Side-chain substitutions in a nanobody against a Knr4/Smi1-like protein

The target is a Knr4/Smi1-like domain-containing protein from Pseudomonadota, possibly a single domain of it, with this sequence: MFIPNGKADLQSIINFEHEFHFQIPDDYRKFLQDSNGGACKNSQIKSQELGDLLIDYLFGLDGVDELNLRFWKNELKSEIPQDSLIIGSDSGGGFLLLCLEEGLEGIYYYDHSYLFESSSDTRNTYFIFSTFHELYLELKK

Its binding site combines strands bearing aromatic and other nonpolar side chains with loops rich in glutamate.

The starting binder is a 113-residue nanobody: EVQLVESGGGVVQPGGSLRLSCVASRISRGINAMAWYRQTPGNQRDWLATILSNGYAKYADSVKGRFTVSRDNAKNTVYLQMNSLRPEDTALYYCRDLVTGYWGQGTLVTVSS

Here is the predicted structure of the unmutated complex.
């Protein structure tokens, strides 16, 4: 079950896109307009490499603190591709990443539970879905 | 700063093979995603393949089945194995760190009889 935060108005979305030079895909823009993020109750995503992922929350605009898309974009800007956005979190400290960078388009799980000084330490990023719509359908089940 | 050095380019006959290497001075903290591109004179760089730290790889249709990307995380090195090379594969080949956006200097591959 998914419990929406509210609705983002179009101007707030446009302002966000201009601030970060990031063009939100149509399916995700509609989600922000309709729900503006929300809580995911008993929402599991199956992954070949990670098993079941229990997603807690999808972030939105105009939320406070760690529920805000802007907060995470700023906080993790040096760790994620420029044409990408941290859009949600799991119960174990990982993140959902929406990436539009050529060659990485899709939804990924980013395991932020370890702080790494070097990429030789562990595997940390896993492809899950091609689009936000696919993710959203799984979360609503 | 990430510094990337490509090597392994050269001259090869059609149907031949080459293996390119990309050595990174350090890898960015966070998502570890490396990609290969190529460029011919007067054209934009074309994406060829991407590889994540866990070995997940994606390929452009133009090279799928002929090129294989791989990595050795202990050596901070990404490889591009190029098989069944064609004259149209002649280009300057670049690696790129997708988090920082940094490019290497490139290594030239020439496929000619």
């Amino acid at each position: 079950m998914f419990i929406p935060n509210g609705k983002a108005d179009l101007q707030s979305i446009i302002n966000f896109e201009h601030e970060f030079h990031f063009q939100i895909p149509d399916d995700y823009r509609k989600f922000l307009q309709d729900s503006n993020g929300g809580a995911c109750k008993n929402s599991q995503i199956k992954s070949q490499e990670l098993g079941d992922l229990l997603i807690d929350y999808l972030f939105g605009l105009d939320g406070v603190d760690e529920l805000n898309l802007r907060f995470w974009k700023n906080e993790l800007k040096s760790e994620i591709p420029q044409d990408s956005l941290i859009i949600g979190s799991d119960s174990g400290g990982g993140f959902l990443l929406l990436c539009l960078e050529e060659g990485l388009e899709g939804i990924y799980y980013y395991d932020h539970s370890y702080l790494f000084e070097s990429s030789s330490d562990t595997r940390n990023t896993y492809f899950i879905f091609s689009t936000f719509h696919e993710l959203y359908l799984e979360l609503k089940k | 700063e990430v510094q990337l050095v490509e090597s392994g380019g050269g001259v090869v006959q059609p149907g031949g093979s080459l293996r390119l290497s990309c050595v990174a001075s350090r890898i960015s903290r966070g998502i570890n995603a490396m990609a290969w591109y190529r460029q011919t004179p007067g054209n934009q760089r074309d994406w060829l393949a991407t590889i994540l730290s866990n070995g997940y790889a994606k390929y452009a249709d133009s090279v799928k089945g002929r090129f294989t990307v791989s990595r050795d995380n202990a050596k901070n090195t990404v490889y591009l194995q190029m098989n069944s090379l064609r004259p149209e594969d002649t280009a300057l080949y670049y690696c790129r760190d997708l988090v920082t956006g940094y490019w290497g200097q490139g290594t030239l591959v020439t496929v000619s009889s």

Numbering runs sequentially along each chain and follows no antibody scheme. All structures and outcomes here are computed, and none is confirmed by experiment. Each candidate makes one substitution in the incumbent, the best design so far, and is compared with it.

Binder Tyr56, in CDR2, rests against target Phe127. Does Y56I improve affinity?

Prediction: No, affinity drops sharply. No reliable bound arrangement emerges, perhaps because branched isoleucine cannot reproduce the contact between two aromatic rings.

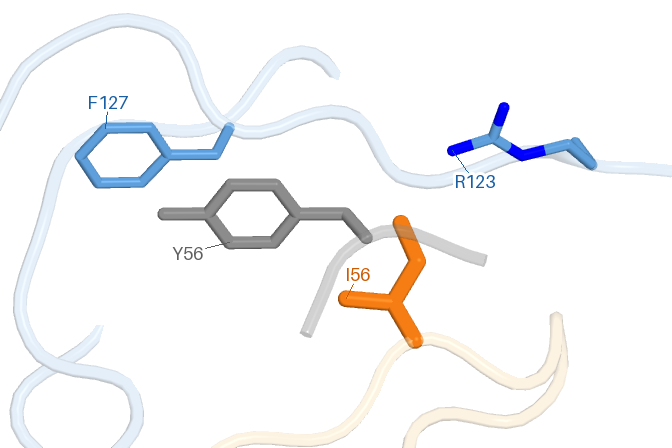
Y56I near target Arg123 and Phe127, with the old side chain gray, the new one orange and target residues blue. Throughout, dashed lines are the polar contacts of just the one model drawn; the description keeps to bonds found in a majority of the models.

Binder Lys58, in CDR2, touches target Gly103 and forms both a salt bridge and a hydrogen bond with Glu105. Is K58D favourable or unfavourable for binding?

Prediction: Strongly unfavourable. The binder's placement becomes uncertain. Aspartate would put a short, negative side chain near a glutamate, probably trading attraction for repulsion.

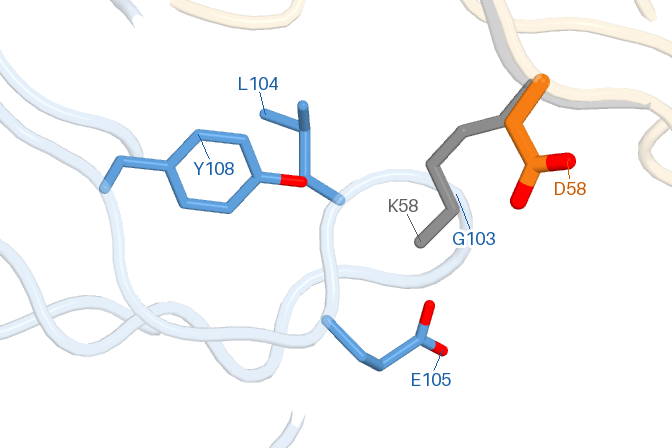
K58D overlaid on the incumbent's pose, with target Gly103 and Glu105.

Binder Leu52, in CDR2, nestles among target Leu104, Tyr108 and Thr125. How would binding shift with L52Q?

Prediction: It would likely weaken greatly. No convincing complex forms, which suggests that a polar amide suits this largely nonpolar patch poorly.

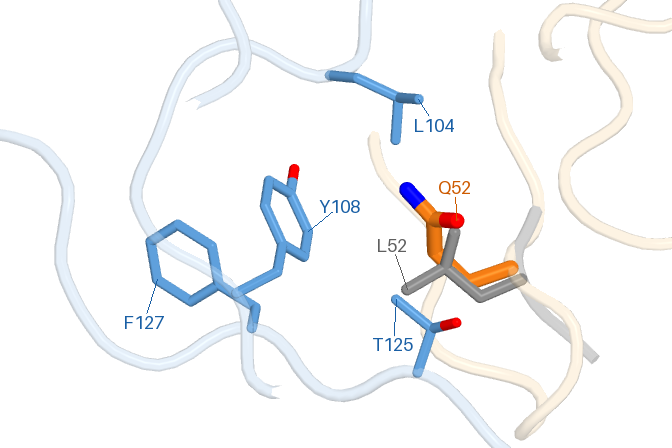
L52Q overlaid on the incumbent's pose, with target Leu104, Tyr108 and Thr125.

Binder Arg96, in CDR3, makes a salt bridge with target Glu101. Is R96Y harmful or helpful?

Prediction: Very harmful, apparently. The candidate cannot be placed reliably, plausibly because neutral tyrosine gives up the charge pairing.

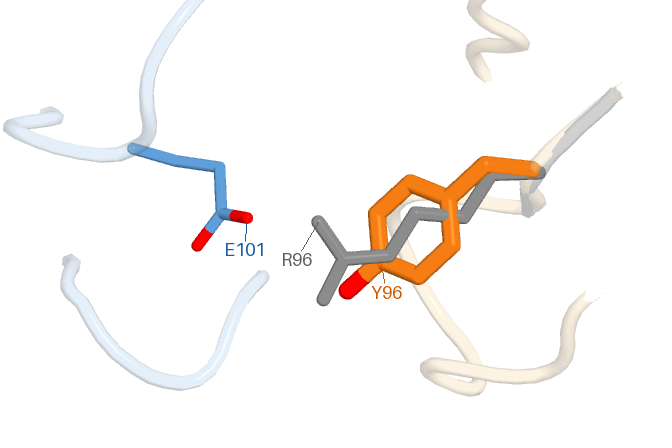
R96Y overlaid on the incumbent's pose, with target Glu101.

Binder Thr50, in CDR2, hydrogen-bonds to the backbone of target Gly103 and touches Leu104. Does T50R improve, impair or maintain binding?

Prediction: Likely impairs. The binder docks differently, with Arg50 forming a salt bridge to target Asp56. Arginine may be too long for the space threonine occupies. The starting design remains the incumbent.

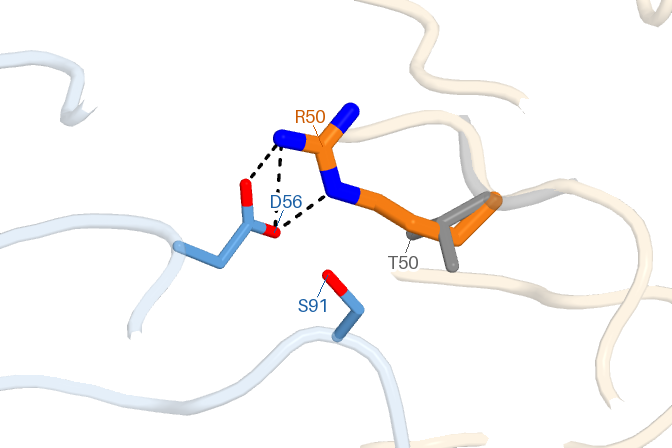
T50R with target Asp56 and Ser91, the incumbent overlaid on the candidate's pose.

Binder Arg29, in CDR1, lies against target Leu115 and Phe116. Is the R29K variant a stronger binder?

Prediction: Yes, stronger. Lys29 keeps the positive charge but only grazes target Ser78 and Glu79, so its contacts do not explain the gain. This candidate becomes the incumbent, and R29K is carried forward.

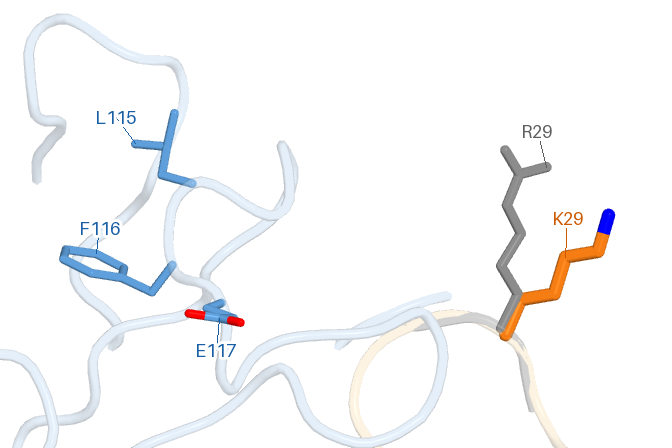
R29K with target Leu115, Phe116 and Glu117.

Binder Ile31, in CDR1, shares a backbone hydrogen bond with target Glu79 and fits against Ile80, Tyr110 and Thr125. Could you say whether I31L improves affinity?

Prediction: No, affinity falls steeply. No dependable binding mode appears. Leucine matches isoleucine in size, so the position of the branch seems to matter.

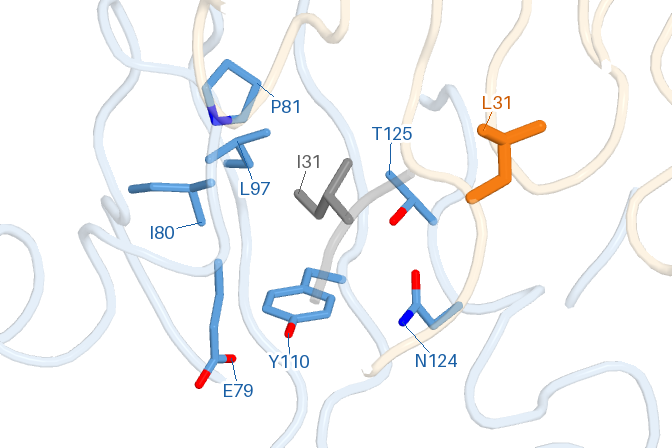
I31L overlaid on the incumbent's pose, with target Glu79, Ile80, Tyr110 and Thr125.

Binder Val99, in CDR3, contacts target Glu79, Ile80 and Pro81. Is V99R favourable or unfavourable?

Prediction: Highly unfavourable. The complex is left ill defined. Despite the nearby glutamate, this spot probably suits a compact nonpolar group better than a long, charged one.

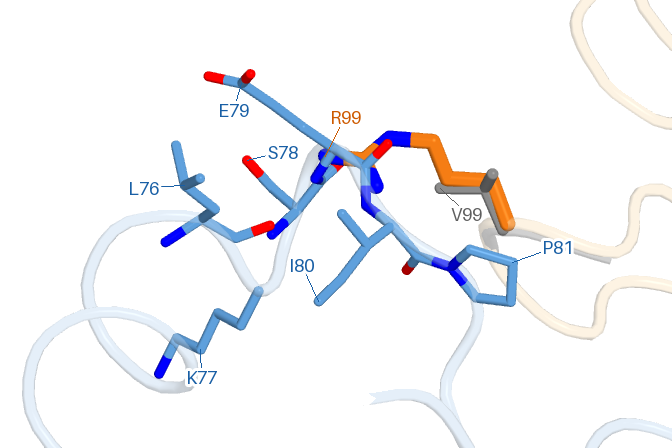
V99R overlaid on the incumbent's pose, with target Glu79, Ile80 and Pro81.

In the incumbent, binder Tyr56 touches target Tyr108 as well as Phe127. How would binding shift with Y56M?

Prediction: It would likely weaken a great deal. Met56 reaches only Phe127, and binder Lys58 loses its contact with target Gly103 and its salt bridge to Glu105. Taken with Y56I, this suggests that hydrophobicity alone cannot replace the tyrosine ring.

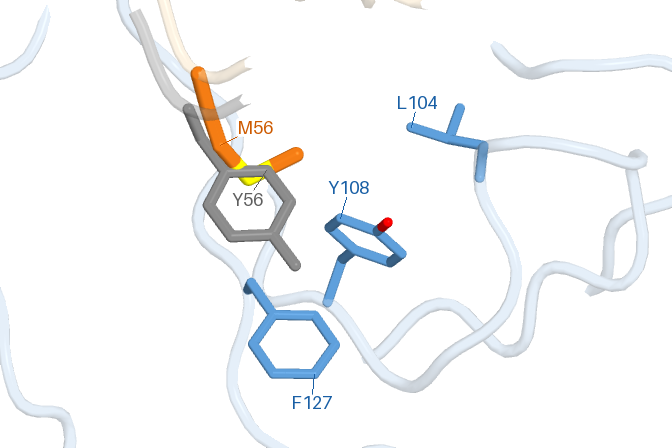
Y56M with target Leu104, Tyr108 and Phe127.

Binder Lys58 meets target Gly103 and pairs with Glu105 in the incumbent. Is K58H harmful or helpful?

Prediction: Severely harmful, apparently. No trustworthy placement results. Histidine is shorter and mostly uncharged, so, like aspartate, it presumably lacks the reach and positive charge to engage Glu105.

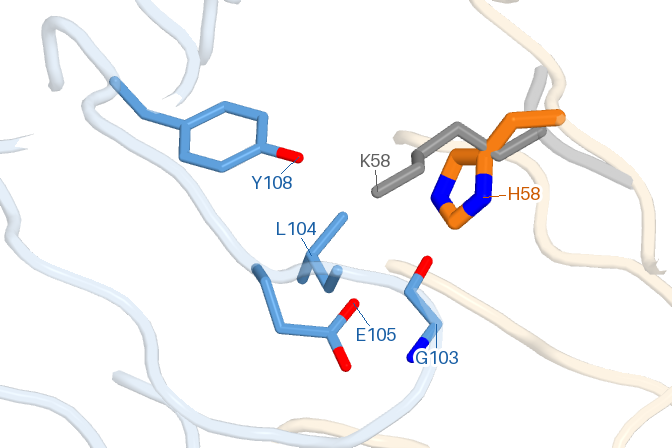
K58H overlaid on the incumbent's pose, with target Gly103 and Glu105.

Binder Lys29 just brushes target Ser78 and Glu79. Would you estimate that K29S improves, impairs or maintains binding?

Prediction: Likely impairs, and heavily. The binder finds no clear position. Such faint contacts hardly account for this, although losing a positive charge near an acidic surface may contribute.

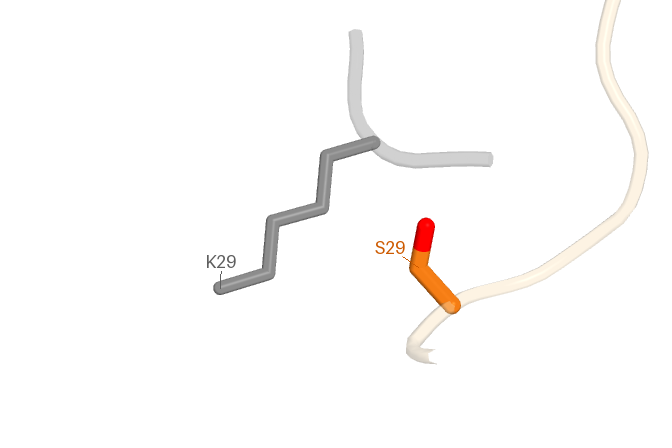
K29S overlaid on the incumbent's pose, with no target residue close enough to draw.

The side chain of binder Ile31 sits among target Ile80, Tyr110 and Thr125, while its backbone bonds to Glu79. Is the I31A variant a stronger binder?

Prediction: No, it is a much weaker binder. Its docking is uncertain. Alanine probably leaves nonpolar space unfilled, so with I31L it points to a need for both volume and shape.

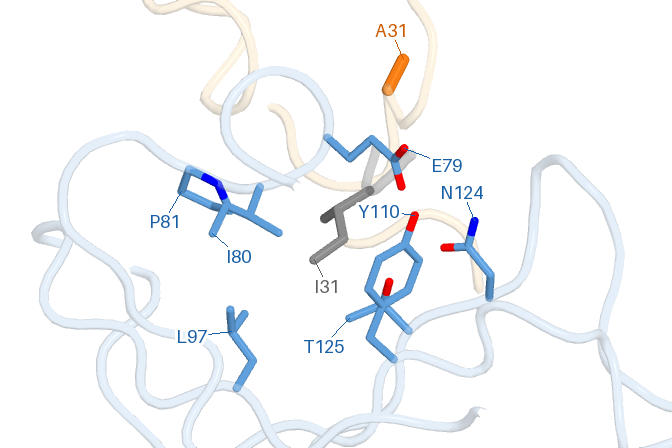
I31A overlaid on the incumbent's pose, with target Ile80, Tyr110 and Thr125.

Binder Lys29 lies at the fringe of target Ser78 and Glu79. Does K29L improve affinity?

Prediction: No, affinity drops a long way. No credible complex emerges. Neither small, polar serine nor nonpolar leucine replaces lysine, which hints that charge matters here.

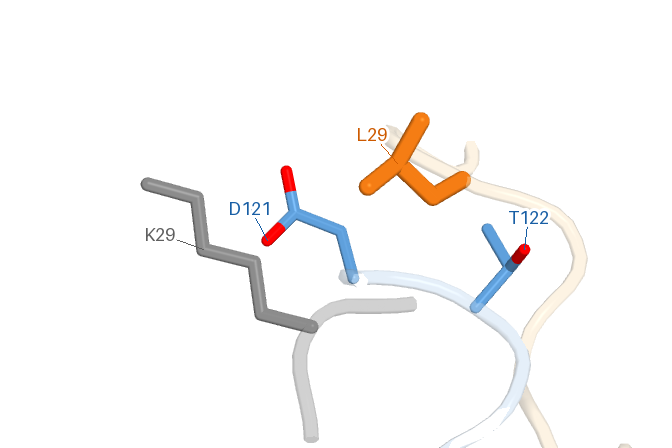
K29L overlaid on the incumbent's pose, with target Asp121 and Thr122.

Binder Leu52 still contacts target Leu104, Tyr108 and Thr125. Is L52Y favourable or unfavourable?

Prediction: Very unfavourable. The bound arrangement is unresolved. Tyrosine may crowd the patch and, like glutamine, it brings a polar group to a mostly nonpolar surface.

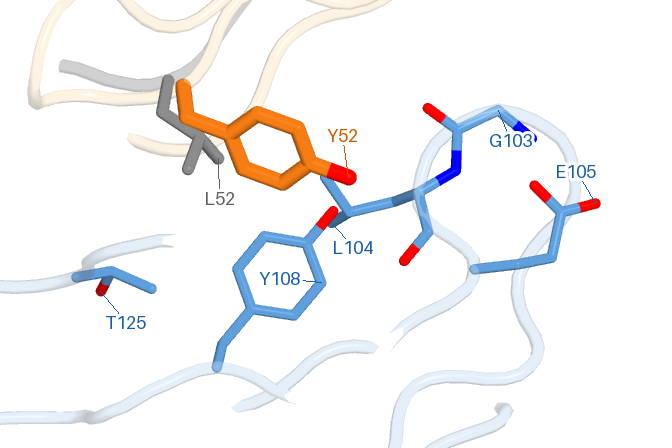
L52Y overlaid on the incumbent's pose, with target Leu104, Tyr108 and Thr125.

Binder Gly30, in CDR1, hydrogen-bonds through its backbone to target Asn124. How would binding shift with G30N?

Prediction: It would likely weaken greatly. Asn30 keeps that bond and touches target Glu79, while binder Ser53 gains contact with target Thr122. These contacts do not explain the loss; the loop may rely on glycine's backbone freedom.

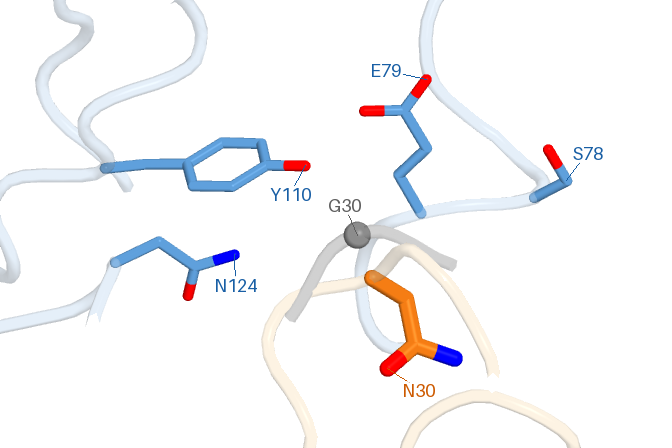
G30N with target Ser78, Glu79, Tyr110 and Asn124.

Binder Leu98, in CDR3, leans on target Glu101 and Leu104. Is L98Y harmful or helpful?

Prediction: Helpful, apparently. Tyr98 keeps both contacts and adds a hydrogen bond to the backbone of target Glu102. Elsewhere, binder Tyr37 gains a hydrogen bond to Glu102, and binder Ile31 and Ala33 reach target Leu97 and Leu104, respectively. In exchange, binder Leu52 parts from target Leu104, binder Lys58 parts from target Gly103, and binder Asn54 loses its hydrogen bond to the backbone of target Thr125. Tyrosine probably suits this loop because its ring preserves packing while its hydroxyl can bond to exposed backbone. The substitution is kept.

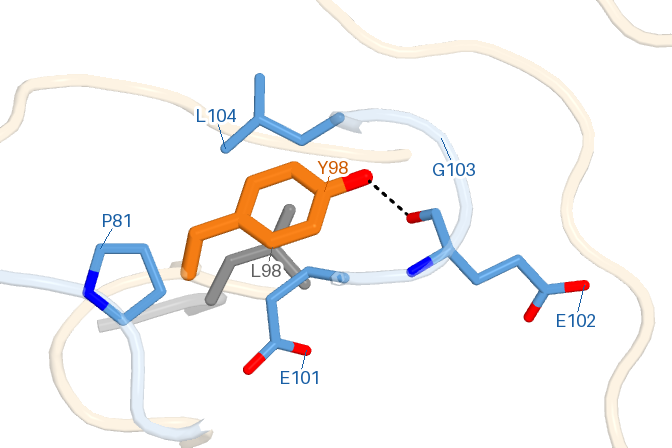
L98Y with target Glu101, Glu102 and Leu104.

The best design overall carries R29K and L98Y, and is predicted to bind far better than the start, with a confidently modelled interface. Its sequence is: EVQLVESGGGVVQPGGSLRLSCVASRISKGINAMAWYRQTPGNQRDWLATILSNGYAKYADSVKGRFTVSRDNAKNTVYLQMNSLRPEDTALYYCRDYVTGYWGQGTLVTVSS

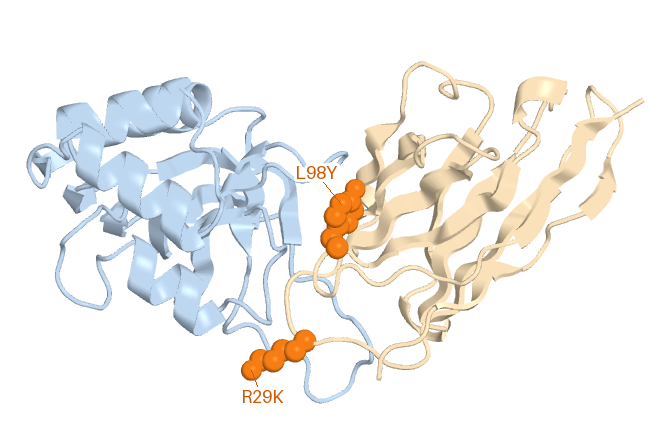
The whole final complex, with the target pale blue, the binder pale orange and the R29K and L98Y side chains as orange spheres.

Against this target, the predictions favour closely fitted nonpolar side chains: binder Ile31 against target Ile80, Leu97 and Tyr110, binder Leu52 against target Tyr108 and Thr125, and compact binder Val99 beside target Ile80. They also favour the aromatic ring of binder Tyr56 on target Phe127.

Along the target's acidic loop from Glu101 to Glu105, they favour long, positive side chains at binder positions 58 and 96, small Thr50 for a hydrogen bond to the target backbone, and Tyr98 for packing and hydrogen bonding together. In CDR1 they prefer glycine at 30 and lysine at 29, although direct contacts explain neither preference.

The changes they disfavour are removing those positive charges, replacing the ring at 56 with an aliphatic chain, reshaping or shrinking Ile31, putting polar or bulkier groups at 52, and introducing arginine at 50 or 99, however acidic the site may be.